The target is a bacterial peptidyl-prolyl cis-trans isomerase: MSQETVKPGKYVSISYTIRDEDDNVVEQHDLPIGFVYGSDTELIGGMDQAILGKAPGDEVEVDLPPQETFGEHDPNLTFVEELENVPPQFRHVGAEVQMQNEAGDTKTFYISRIEDDKVTIDGNHPLAGKMLKVHVKILEVRNAQPGEEQTSGIHSTQAPGSMTIN

The starting binder is an antibody Fv: VH: EVQLVQSGAEVKKPGESLNISCKASGYDSTNQLIAWVRQLPGKGLEWMGIIYMAEDWTRYSPSFQGQVTISADKSISTAYLQWRSLKASDSAVYYCARENFFYGSLDLWGRGTLVTVSS VL: QSVLTQPPSVSGAPGQRVTISCAGSSSNIGDGYEFYWYQQLPGTAPKLLIYGNDKRSSGVPDRFSGSKSGTSASLAITGLQAEDEADYYCQSSGIFAFSRGVFGTGTKVTVL

Computed backbone of the complex, before any changes:
């Protein structure tokens, strides 16, 4: 008896790990994420196509270029201060400073580099401009049960294809 | 060296509009925070407002909210102070200054723009 | 708009010490606010002297010093020199970027 494989109309459950270009774990989601695979399913990084035909226990890896996650690094969101003008408590990489406008919106900046008595302050997401890799494990493939069609609607907006990391 | 270059002196009549500018120049990659300061003839300094150019966020002193508009064109590193309709009481020197990101100090100043509004 | 109160003028002979007060109130000076000082020579733009209550800006001689006590601040000038004759302004602001600032009323320093 052949194993069930990912195809339209099947309920699919996965887990995933996201790593950066240095193989550091950026995000890990060990709890099963379930959805009904449909012909209109679009998942981040083309994962919908990458899992098609896969069976439980199979693993796939999908590249996530910056355009599909946090965007390219925008150098206009960076600037440089002299180290002497930076309070001592902020003189380390990863230090954070927030700005807030009158509407209560916030923008977070972080120290990304300290070198040659200069400090680079960066308003980009820390992963902006980085290539990421998503490692996906197929946990379950089965016929969809009555009522599970609603999961497909949710997953088309908030599912693995919407696993954008912010 | 980093400089703030302000537009030249203006002589205007009441009711006219005005847009004065403050351009950041030099090798420094960005000047993100530009404040505007008014100095009435013979008087002290008045903090008017500030712009964060990258997000186009503005913050005004309550005394200046609705009286002027602060804006920017980040592609040319230029901040603007604008009036829709000038009053004689707007006659002053207007400075732009860069705010230090961490302290809120105004550590680099333009030379000022003299605005004279007379009937 | 809130205003920080400074004496209108102070004077001293060359070589003497002068101090300039800057009085705030709890209504316009909260926890985490810091004081800054600016010098304005006649006919010129202001120049930053002191930031973070007591830190001298680059190139400022050590005869200029600042301090904070509660909601008030003080600028001291020791070894007073003729070129110190100028207007001096305090400013308060939050310690985070993009804070709303408040200037003091200004003090004219005269060198006798």
């Amino acid at each position: 008896m052949s194993q069930e494989t990912v195809k339209p109309g099947k309920y699919v459950s996965i887990s995933y790990t996201i790593r950066d270009e240095d193989d550091n774990v950026v995000e890990q989601h060990d709890l099963p994420i379930g959805f009904v695979y449909g012909s209109d399913t679009e998942l981040i990084g083309g994962m919908d196509q990458a899992i098609l035909g896969k069976a439980p226990g199979d693993e796939v890896e999908v590249d996530l270029p910056p355009q599909e996650t946090f965007g390219e690094h925008d150098p206009n969101l960076t600037f440089v201060e002299e180290l002497e003008n930076v309070p001592p408590q902020f003189r380390h990489v990863g230090a954070e400073v927030q700005m807030q406008n009158e509407a209560g919106d916030t923008k977070t900046f972080y120290i990304s580099r300290i070198e040659d008595d200069k400090v680079t302050i960066d308003g980009n997401h820390p992963l902006a401009g980085k290539m990421l890799k998503v490692h996906v494990k197929i946990l379950e493939v089965r016929n969809a049960q009555p009522g599970e069609e609603q999961t497909s609607g949710i997953h088309s907006t908030q599912a693995p294809g919407s696993m954008t990391i912010n | 060296e980093v400089q703030l270059v302000q537009s030249g002196a203006e002589v205007k009549k009441p009711g006219e509009s005005l847009n004065i500018s403050c351009k950041a120049s030099g090798y420094d990659s960005t000047n993100q925070l530009i404040a505007w300061v008014r100095q009435l003839p013979g008087k002290g300094l008045e903090w008017m407002g500030i712009i964060y150019m990258a997000e186009d966020w503005t913050r005004y002193s309550p005394s200046f909210q609705g009286q002027v508009t602060i804006s920017a064109d980040k592609s040319i590193s230029t901040a603007y102070l604008q009036w829709r309709s000038l009053k004689a009481s707007d006659s002053a020197v207007y400075y732009c200054a860069r705010e230090n990101f961490f302290y809120g100090s105004l550590d680099l100043w333009g030379r000022g723009t003299l605005v004279t509004v007379s009937s | 708009q809130s205003v920080l109160t400074q004496p209108p003028s102070v004077s001293g002979a060359p070589g003497q010490r002068v101090t300039i007060s800057c009085a705030g109130s709890s209504s316009n000076i909260g926890d985490g606010y810091e004081f800054y000082w600016y010098q304005q020579l006649p006919g010129t733009a202001p120049k930053l002297l002191i930031y973070g209550n007591d830190k001298r800006s680059s190139g400022v001689p050590d005869r200029f010093s600042g301090s904070k006590s509660g909601t008030s601040a003080s600028l001291a000038i020791t070894g007073l020199q003729a070129e110190d004759e100028a207007d001096y302004y305090c400013q308060s602001s939050g310690i985070f970027a993009f804070s709303r600032g408040v200037f003091g009323t200004g003090t004219k320093v005269t060198v006798l």

Numbering is sequential along each chain. Binder residues carry VH or VL, and unprefixed residues belong to the target. All structures and binding outcomes here come from computation, and none is measured.

The site spans strands bearing F79, V97, M99, K107, F109 and I121, plus loops that include N85, V86, P87 and F90. At the start, VH F101 and VH F102 in CDR-H3 cover much of its hydrophobic surface. In CDR-H2, VH W57 lies across M99 and its neighbours, while VH E55 forms a salt bridge with K107.

Q: Is the VH S29D variant a gain, a loss or neutral for binding?

A: Neutral, as predicted. The CDR-H1 serine only grazes F79 and V80, and aspartate makes no lasting contact. VH T30 gains a hydrogen bond to the N76 backbone, without evident benefit. The starting design remains the running best.

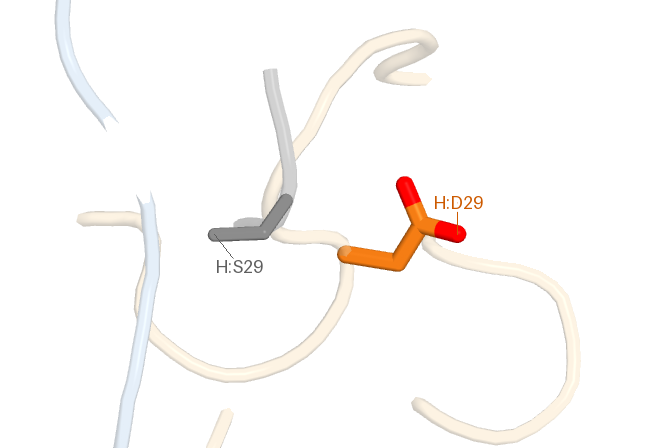
VH S29D, with the old binder overlaid on the new pose and no target residue near enough to draw; close-ups show old side chains gray, new ones orange and target residues blue. Dashes in these pictures mark polar contacts in a single prediction; some don't hold up in repeat predictions, and the text doesn't count them.

Q: Does the VH W57F variant bind more tightly or more loosely than the running best?

A: More tightly, the model predicts. Phenylalanine gives up Q100 but keeps M99, N101, D105, T106 and K107, so a smaller ring seems sufficient. Among other shifts, VH Y60 gains a backbone hydrogen bond to E102, and VH D107 no longer sits near the like-charged E81, which may help. This becomes the running best.

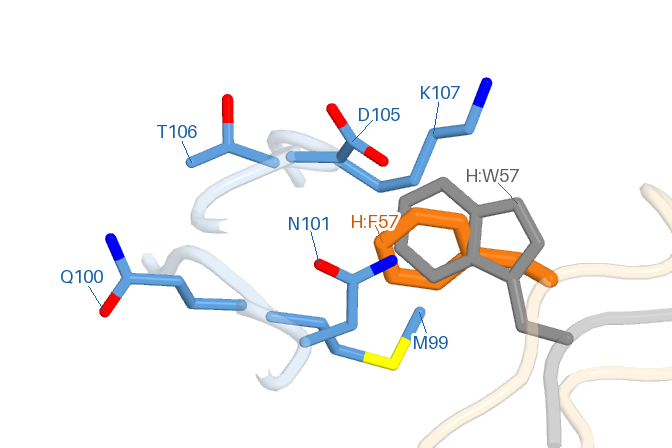
VH W57F beside M99, N101 and K107.

Q: Would VH F57W with VH R59N make binding worse or better?

A: Neither, by prediction. Tryptophan regains Q100, while asparagine keeps the arginine's contact with N101 and adds a hydrogen bond to the E102 backbone. The extra CDR-H2 contacts bring no net advantage, and neither mutation is kept.

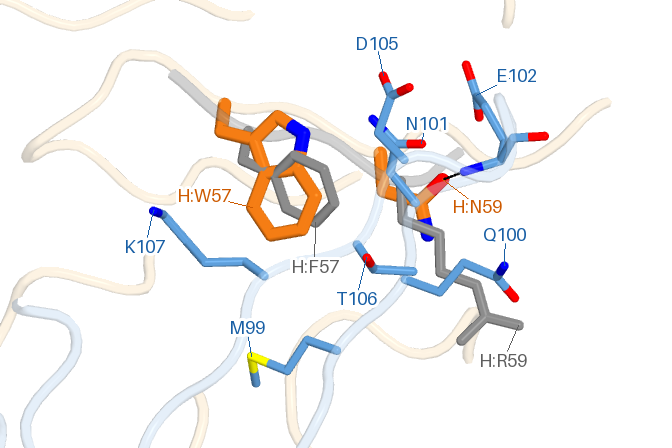
VH F57W and VH R59N near M99, Q100, N101 and E102.

Q: What does VH Q32Y do to target engagement?

A: It probably weakens engagement greatly. The CDR-H1 glutamine rests against F79, but with tyrosine the model cannot place the binder reliably. The ring may be too bulky for this spot. Glutamine stays.

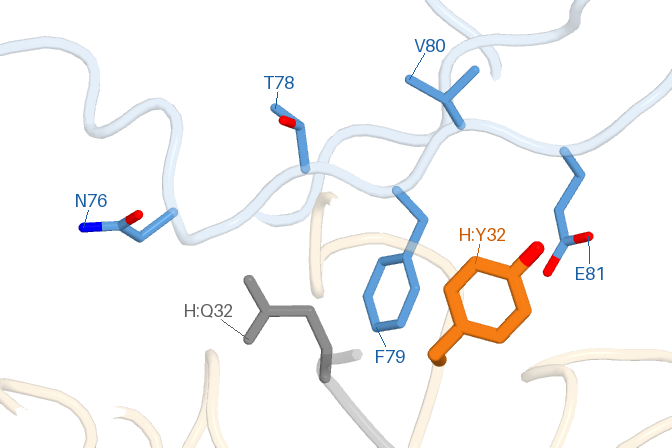
VH Q32Y overlaid on the earlier pose, near N76, F79 and V80.

Q: Is VH S29N with VH T58H better, worse or a tie?

A: A predicted tie. The light touch at VH position 29 moves from T78 and V80 to N76 and F79, and histidine skims N101 and E102 as threonine does. Both positions appear peripheral. VH F102 loses contact with V97, and the running best stands.

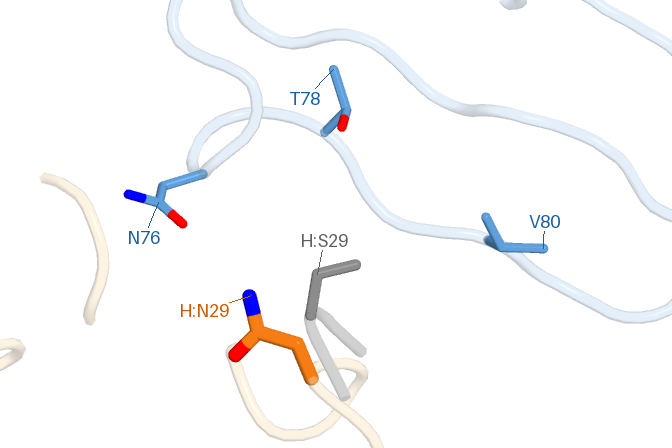
VH S29N near N76, T78 and V80.

Q: With VH T30S, VH Y52F, VH F102L and VL F98L, is the complex more or less stable?

A: Much less stable in the prediction, with no dependable binding mode. Beforehand, VH T30 grazes V80, VH Y52 meets F79, M99 and F109, and VL F98 meets M99. VH F102 contacts V86, P87, F90, V97 and I121. Trimming several aromatic side chains may leave hydrophobic surface poorly covered, but no single mutation can be blamed. All are dropped.

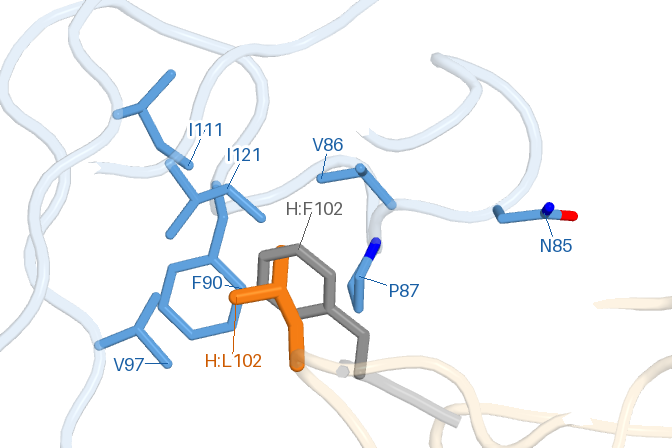
VH F102L among V86, P87, F90, V97 and I121.

Q: Does VH N31S with VH S105K count as a gain, a loss or neutral?

A: A predicted gain. VH position 31 makes no regular contact with either side chain. In CDR-H3, the longer lysine hydrogen-bonds to N85, which serine does not reach. That bond is a plausible cause, though the mutations are not tested separately. Both enter the running best.

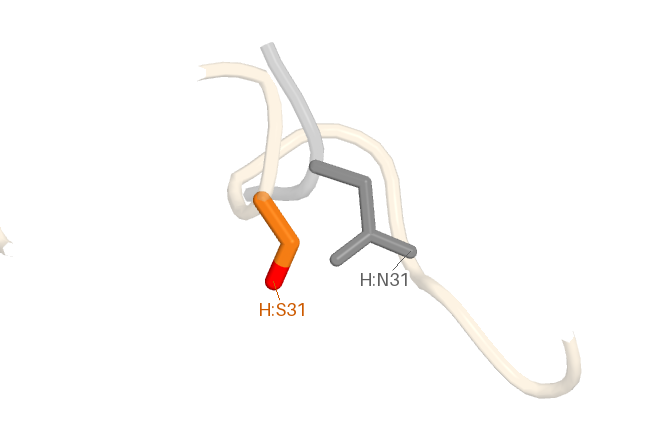
VH N31S, with no target residue near enough to draw.

Q: Is binding tighter or looser with VH R59Y and VH Y103H?

A: Far looser, according to the model. The new tyrosine keeps N101 and adds E102. In CDR-H3, histidine keeps N85 and hydrogen-bonds to its backbone, but loses P87. Losing a ring against proline, or a positive charge near E102, could matter, yet the contacts hardly explain so large a drop. Neither is kept.

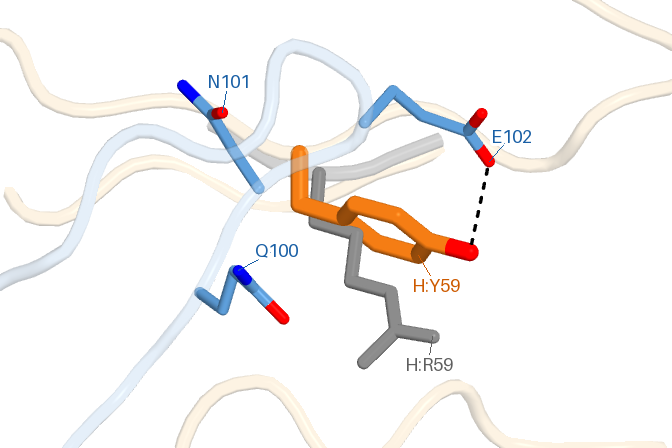
VH R59Y beside Q100, N101 and E102.

Q: Would VH F57S with VL F98M worsen or improve binding?

A: The prediction is much worse, and no convincing complex emerges. Both rings contact M99 in the running best, and VH F57 also spans N101 and D105 through K107. Serine is probably too small to cover that stretch, although methionine's share of the loss is unknown. The pair is discarded.

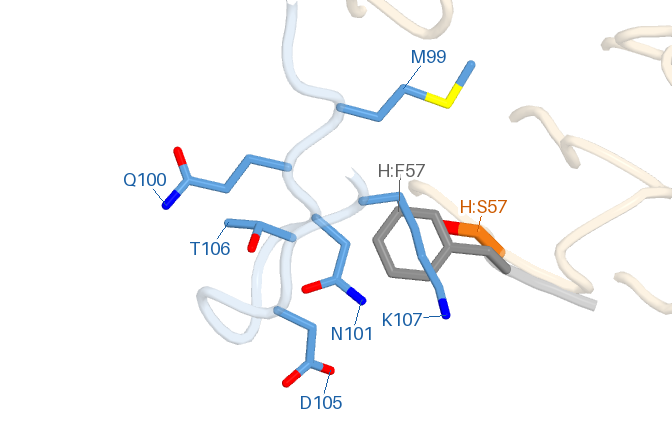
VH F57S overlaid on the earlier pose, near M99, N101 and K107.

Q: What follows for engagement from VL F98W?

A: Probably no change. Either ring at this CDR-L3 position leans on M99, and the larger one finds no additional partner. Phenylalanine stays.

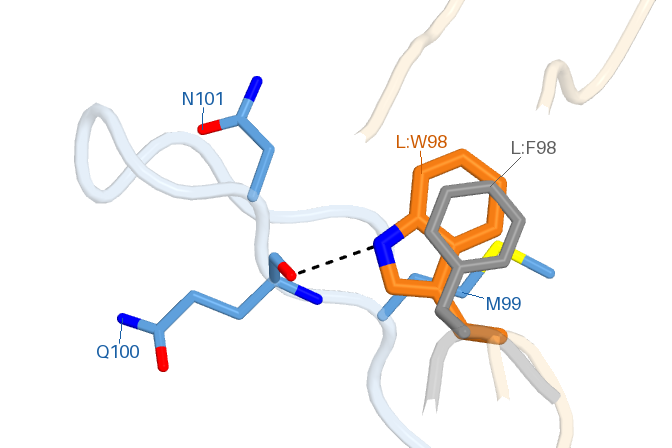
VL F98W beside M99, Q100 and N101.

Q: Better, worse or tie for VH D56S with VH F57S?

A: Far worse, as computed, with no reliable placement on the target. VH D56 has no regular contact to lose, whereas VH F57 covers the surface from M99 to K107. Both variants containing VH F57S fare badly, which points to the missing ring. The running best is unchanged.

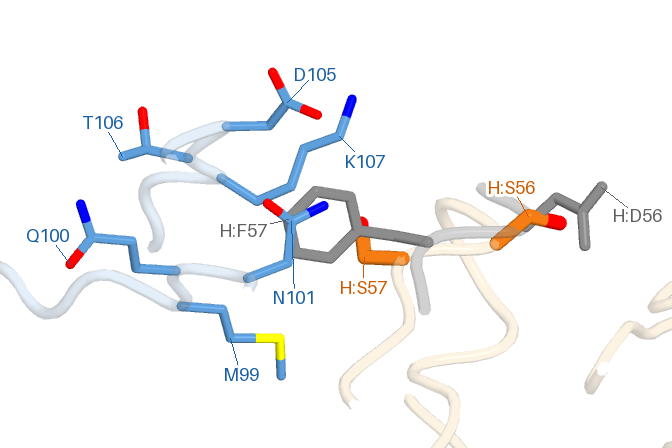
VH F57S and VH D56S overlaid on the earlier pose, near M99, D105 and K107.

Q: Do VH E55D and VH F57T make the complex more or less stable?

A: Much less stable, by prediction, and the binder's position is uncertain. The glutamate touches L77 and pairs with K107, which the shorter aspartate may struggle to reach. Threonine, like serine, lacks the broad face of VH F57. Either could contribute, and both are dropped.

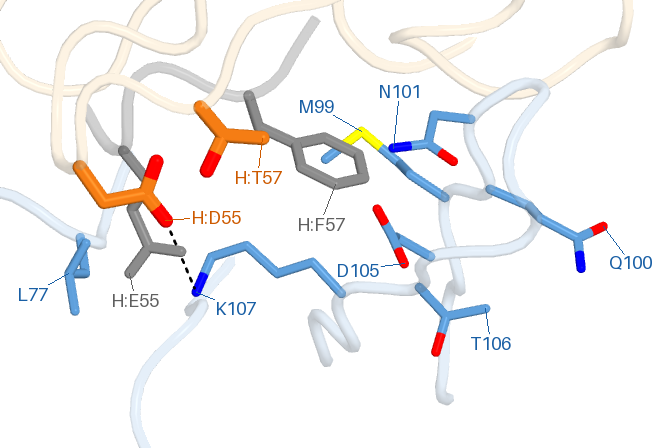
VH F57T and VH E55D near L77, M99 and K107.

Q: Are VH Q32P and VH A54F together a gain, a loss or neutral?

A: A computed gain. Proline settles against F79, which the glutamine no longer holds in the running best. In CDR-H2, phenylalanine lies against N76 and L77, where alanine only brushes them. VH S29 gains a backbone-to-backbone hydrogen bond with V80, while VH E55 loses L77. Better filling of this edge may explain the result, with the credit undivided. Both are carried forward.

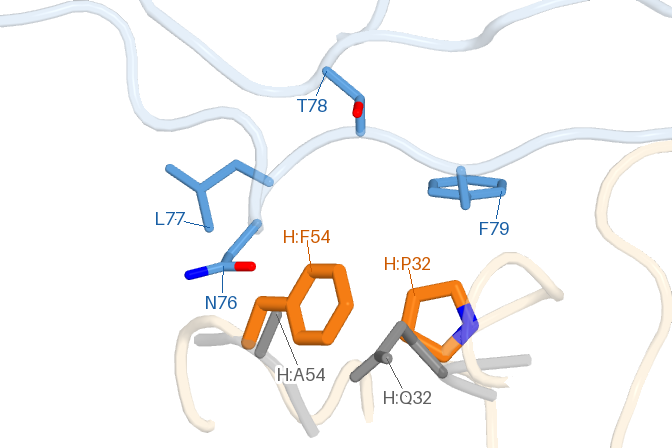
VH A54F and VH Q32P beside N76, L77 and F79.

Q: Do VH T30V, VH F54N, VH E55Q and VH F102Y tighten or loosen binding?

A: They are predicted to loosen it sharply, leaving no trustworthy docking. VH T30 only skims F79 and V80, but the other mutations remove the ring against N76 and L77, the charge paired with K107, and the purely nonpolar character of the side chain near V86 and F90. Their effects cannot be separated, and none is kept.

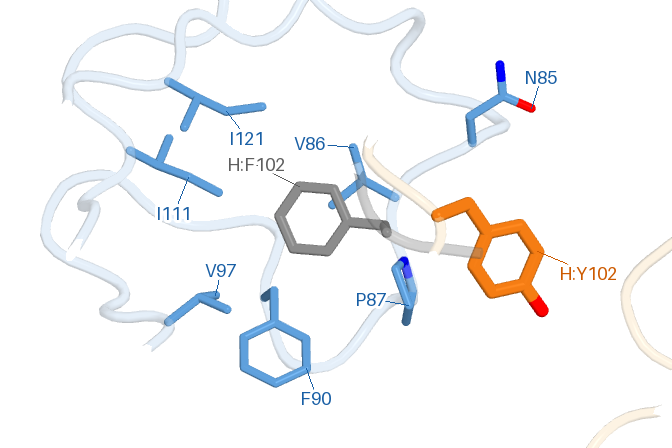
VH F102Y overlaid on the earlier pose, among V86, P87, F90 and I121.

Q: Would VL F96Y make the binder worse or better?

A: Neither, the model suggests. This CDR-L3 ring trades V97 for F90, apparently an even exchange of hydrophobic partners. The running best stands.

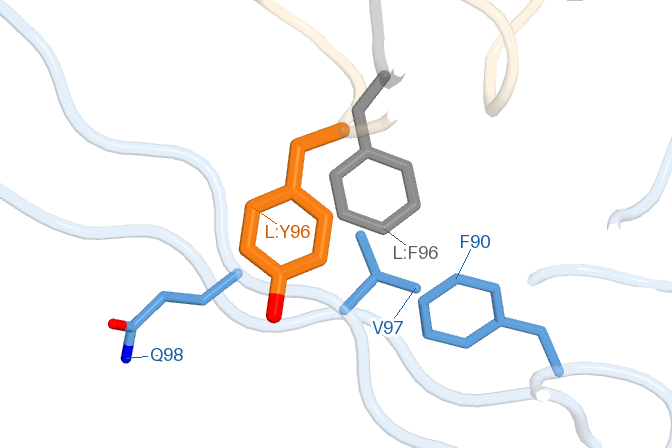
VL F96Y near F90, V97 and Q98.

Q: How does engagement respond to VL S57A, VL A97P, VL F98M and VL R100P?

A: It probably strengthens. In CDR-L3, VL P97 meets V97 and M99, where alanine has no stable contact. Methionine keeps M99 but gives up Q100 and N101. VL positions 57 and 100 hold no contact immediately before or after. Elsewhere, VH Y103 gains V86, VH F57 trades K107 for Q100, and VL F96 loses V97.

The new proline contacts, or a stiffer loop, may help, but no mutation is isolated. Methionine's presence here further implicates VH F57S in their earlier joint loss. All four join the running best.

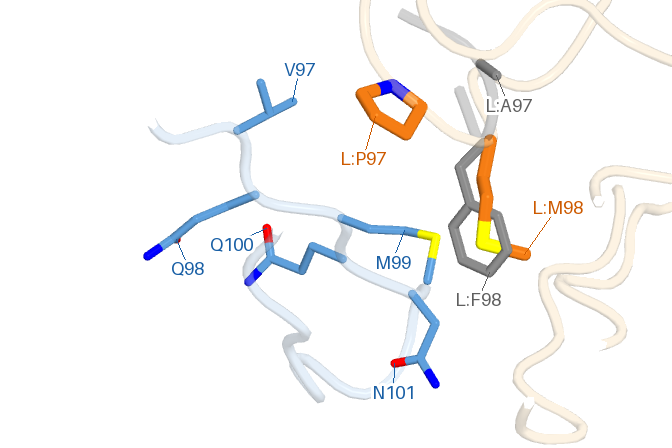
VL F98M and VL A97P beside V97, M99 and N101.

Q: Is VH F102E better, worse or a tie?

A: Far worse, in the prediction. Glutamate abandons V86, P87, F90, V97 and I121 and merely grazes V80. The binder shifts, VH P32 moves from F79 to L77, and VH S29 loses its bond to V80. Burying a charge in this hydrophobic pocket is probably too costly. Phenylalanine stays.

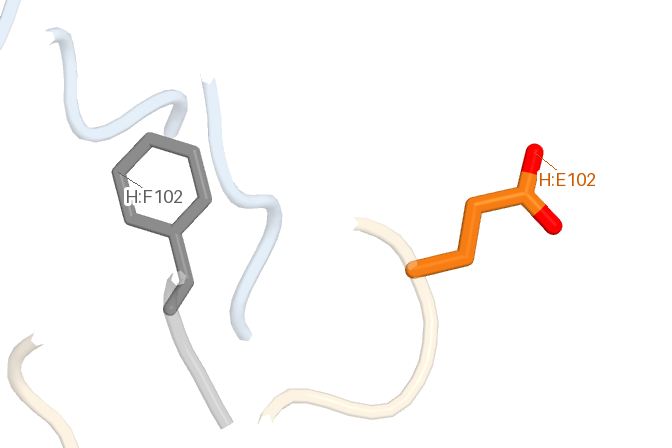
VH F102E, with the old binder overlaid on the new pose and no target residue near enough to draw.

The overall best design is: VH: EVQLVQSGAEVKKPGESLNISCKASGYDSTSPLIAWVRQLPGKGLEWMGIIYMFEDFTRYSPSFQGQVTISADKSISTAYLQWRSLKASDSAVYYCARENFFYGKLDLWGRGTLVTVSS VL: QSVLTQPPSVSGAPGQRVTISCAGSSSNIGDGYEFYWYQQLPGTAPKLLIYGNDKRASGVPDRFSGSKSGTSASLAITGLQAEDEADYYCQSSGIFPMSPGVFGTGTKVTVL

It carries VH N31S, VH Q32P, VH A54F, VH W57F and VH S105K, with VL S57A, VL A97P, VL F98M and VL R100P. It is predicted to bind far better than the start, with moderate confidence in the modelled interface.

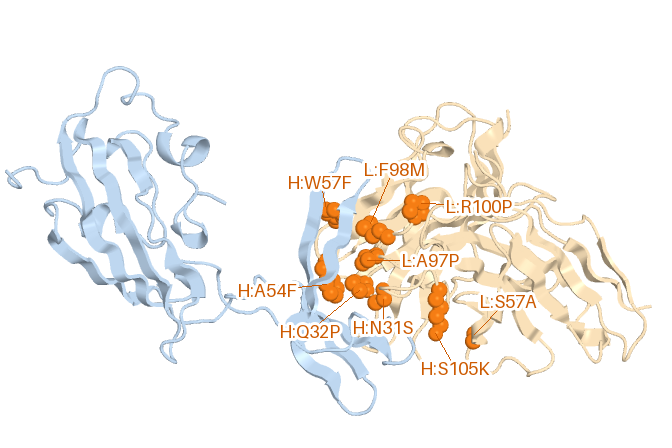
The final complex, with the target pale blue, the binder pale orange and side chains differing from the start as orange spheres.

For this target, the predictions favor hydrophobic coverage edged by polar contacts. VH F102 fills the pocket around V86, P87 and F90, where phenylalanine is the best-supported choice. VH F101, never varied, covers F79, V97, F109 and I121. The surface around M99 suits an aromatic at VH position 57, preferably phenylalanine, alongside VH Y52 and a nonpolar residue at VL position 98.

Favored combinations put VH P32 against F79, VH F54 against N76 and L77, and VL P97 against V97 and M99. They retain VH Y103 on P87 and VH R59 by N101, with VH E55 pairing with K107 and VH K105 bonding to N85.

The predictions argue against a negative charge at VH position 102, tyrosine at VH position 32 and, from combined mutations, small polar residues at VH position 57.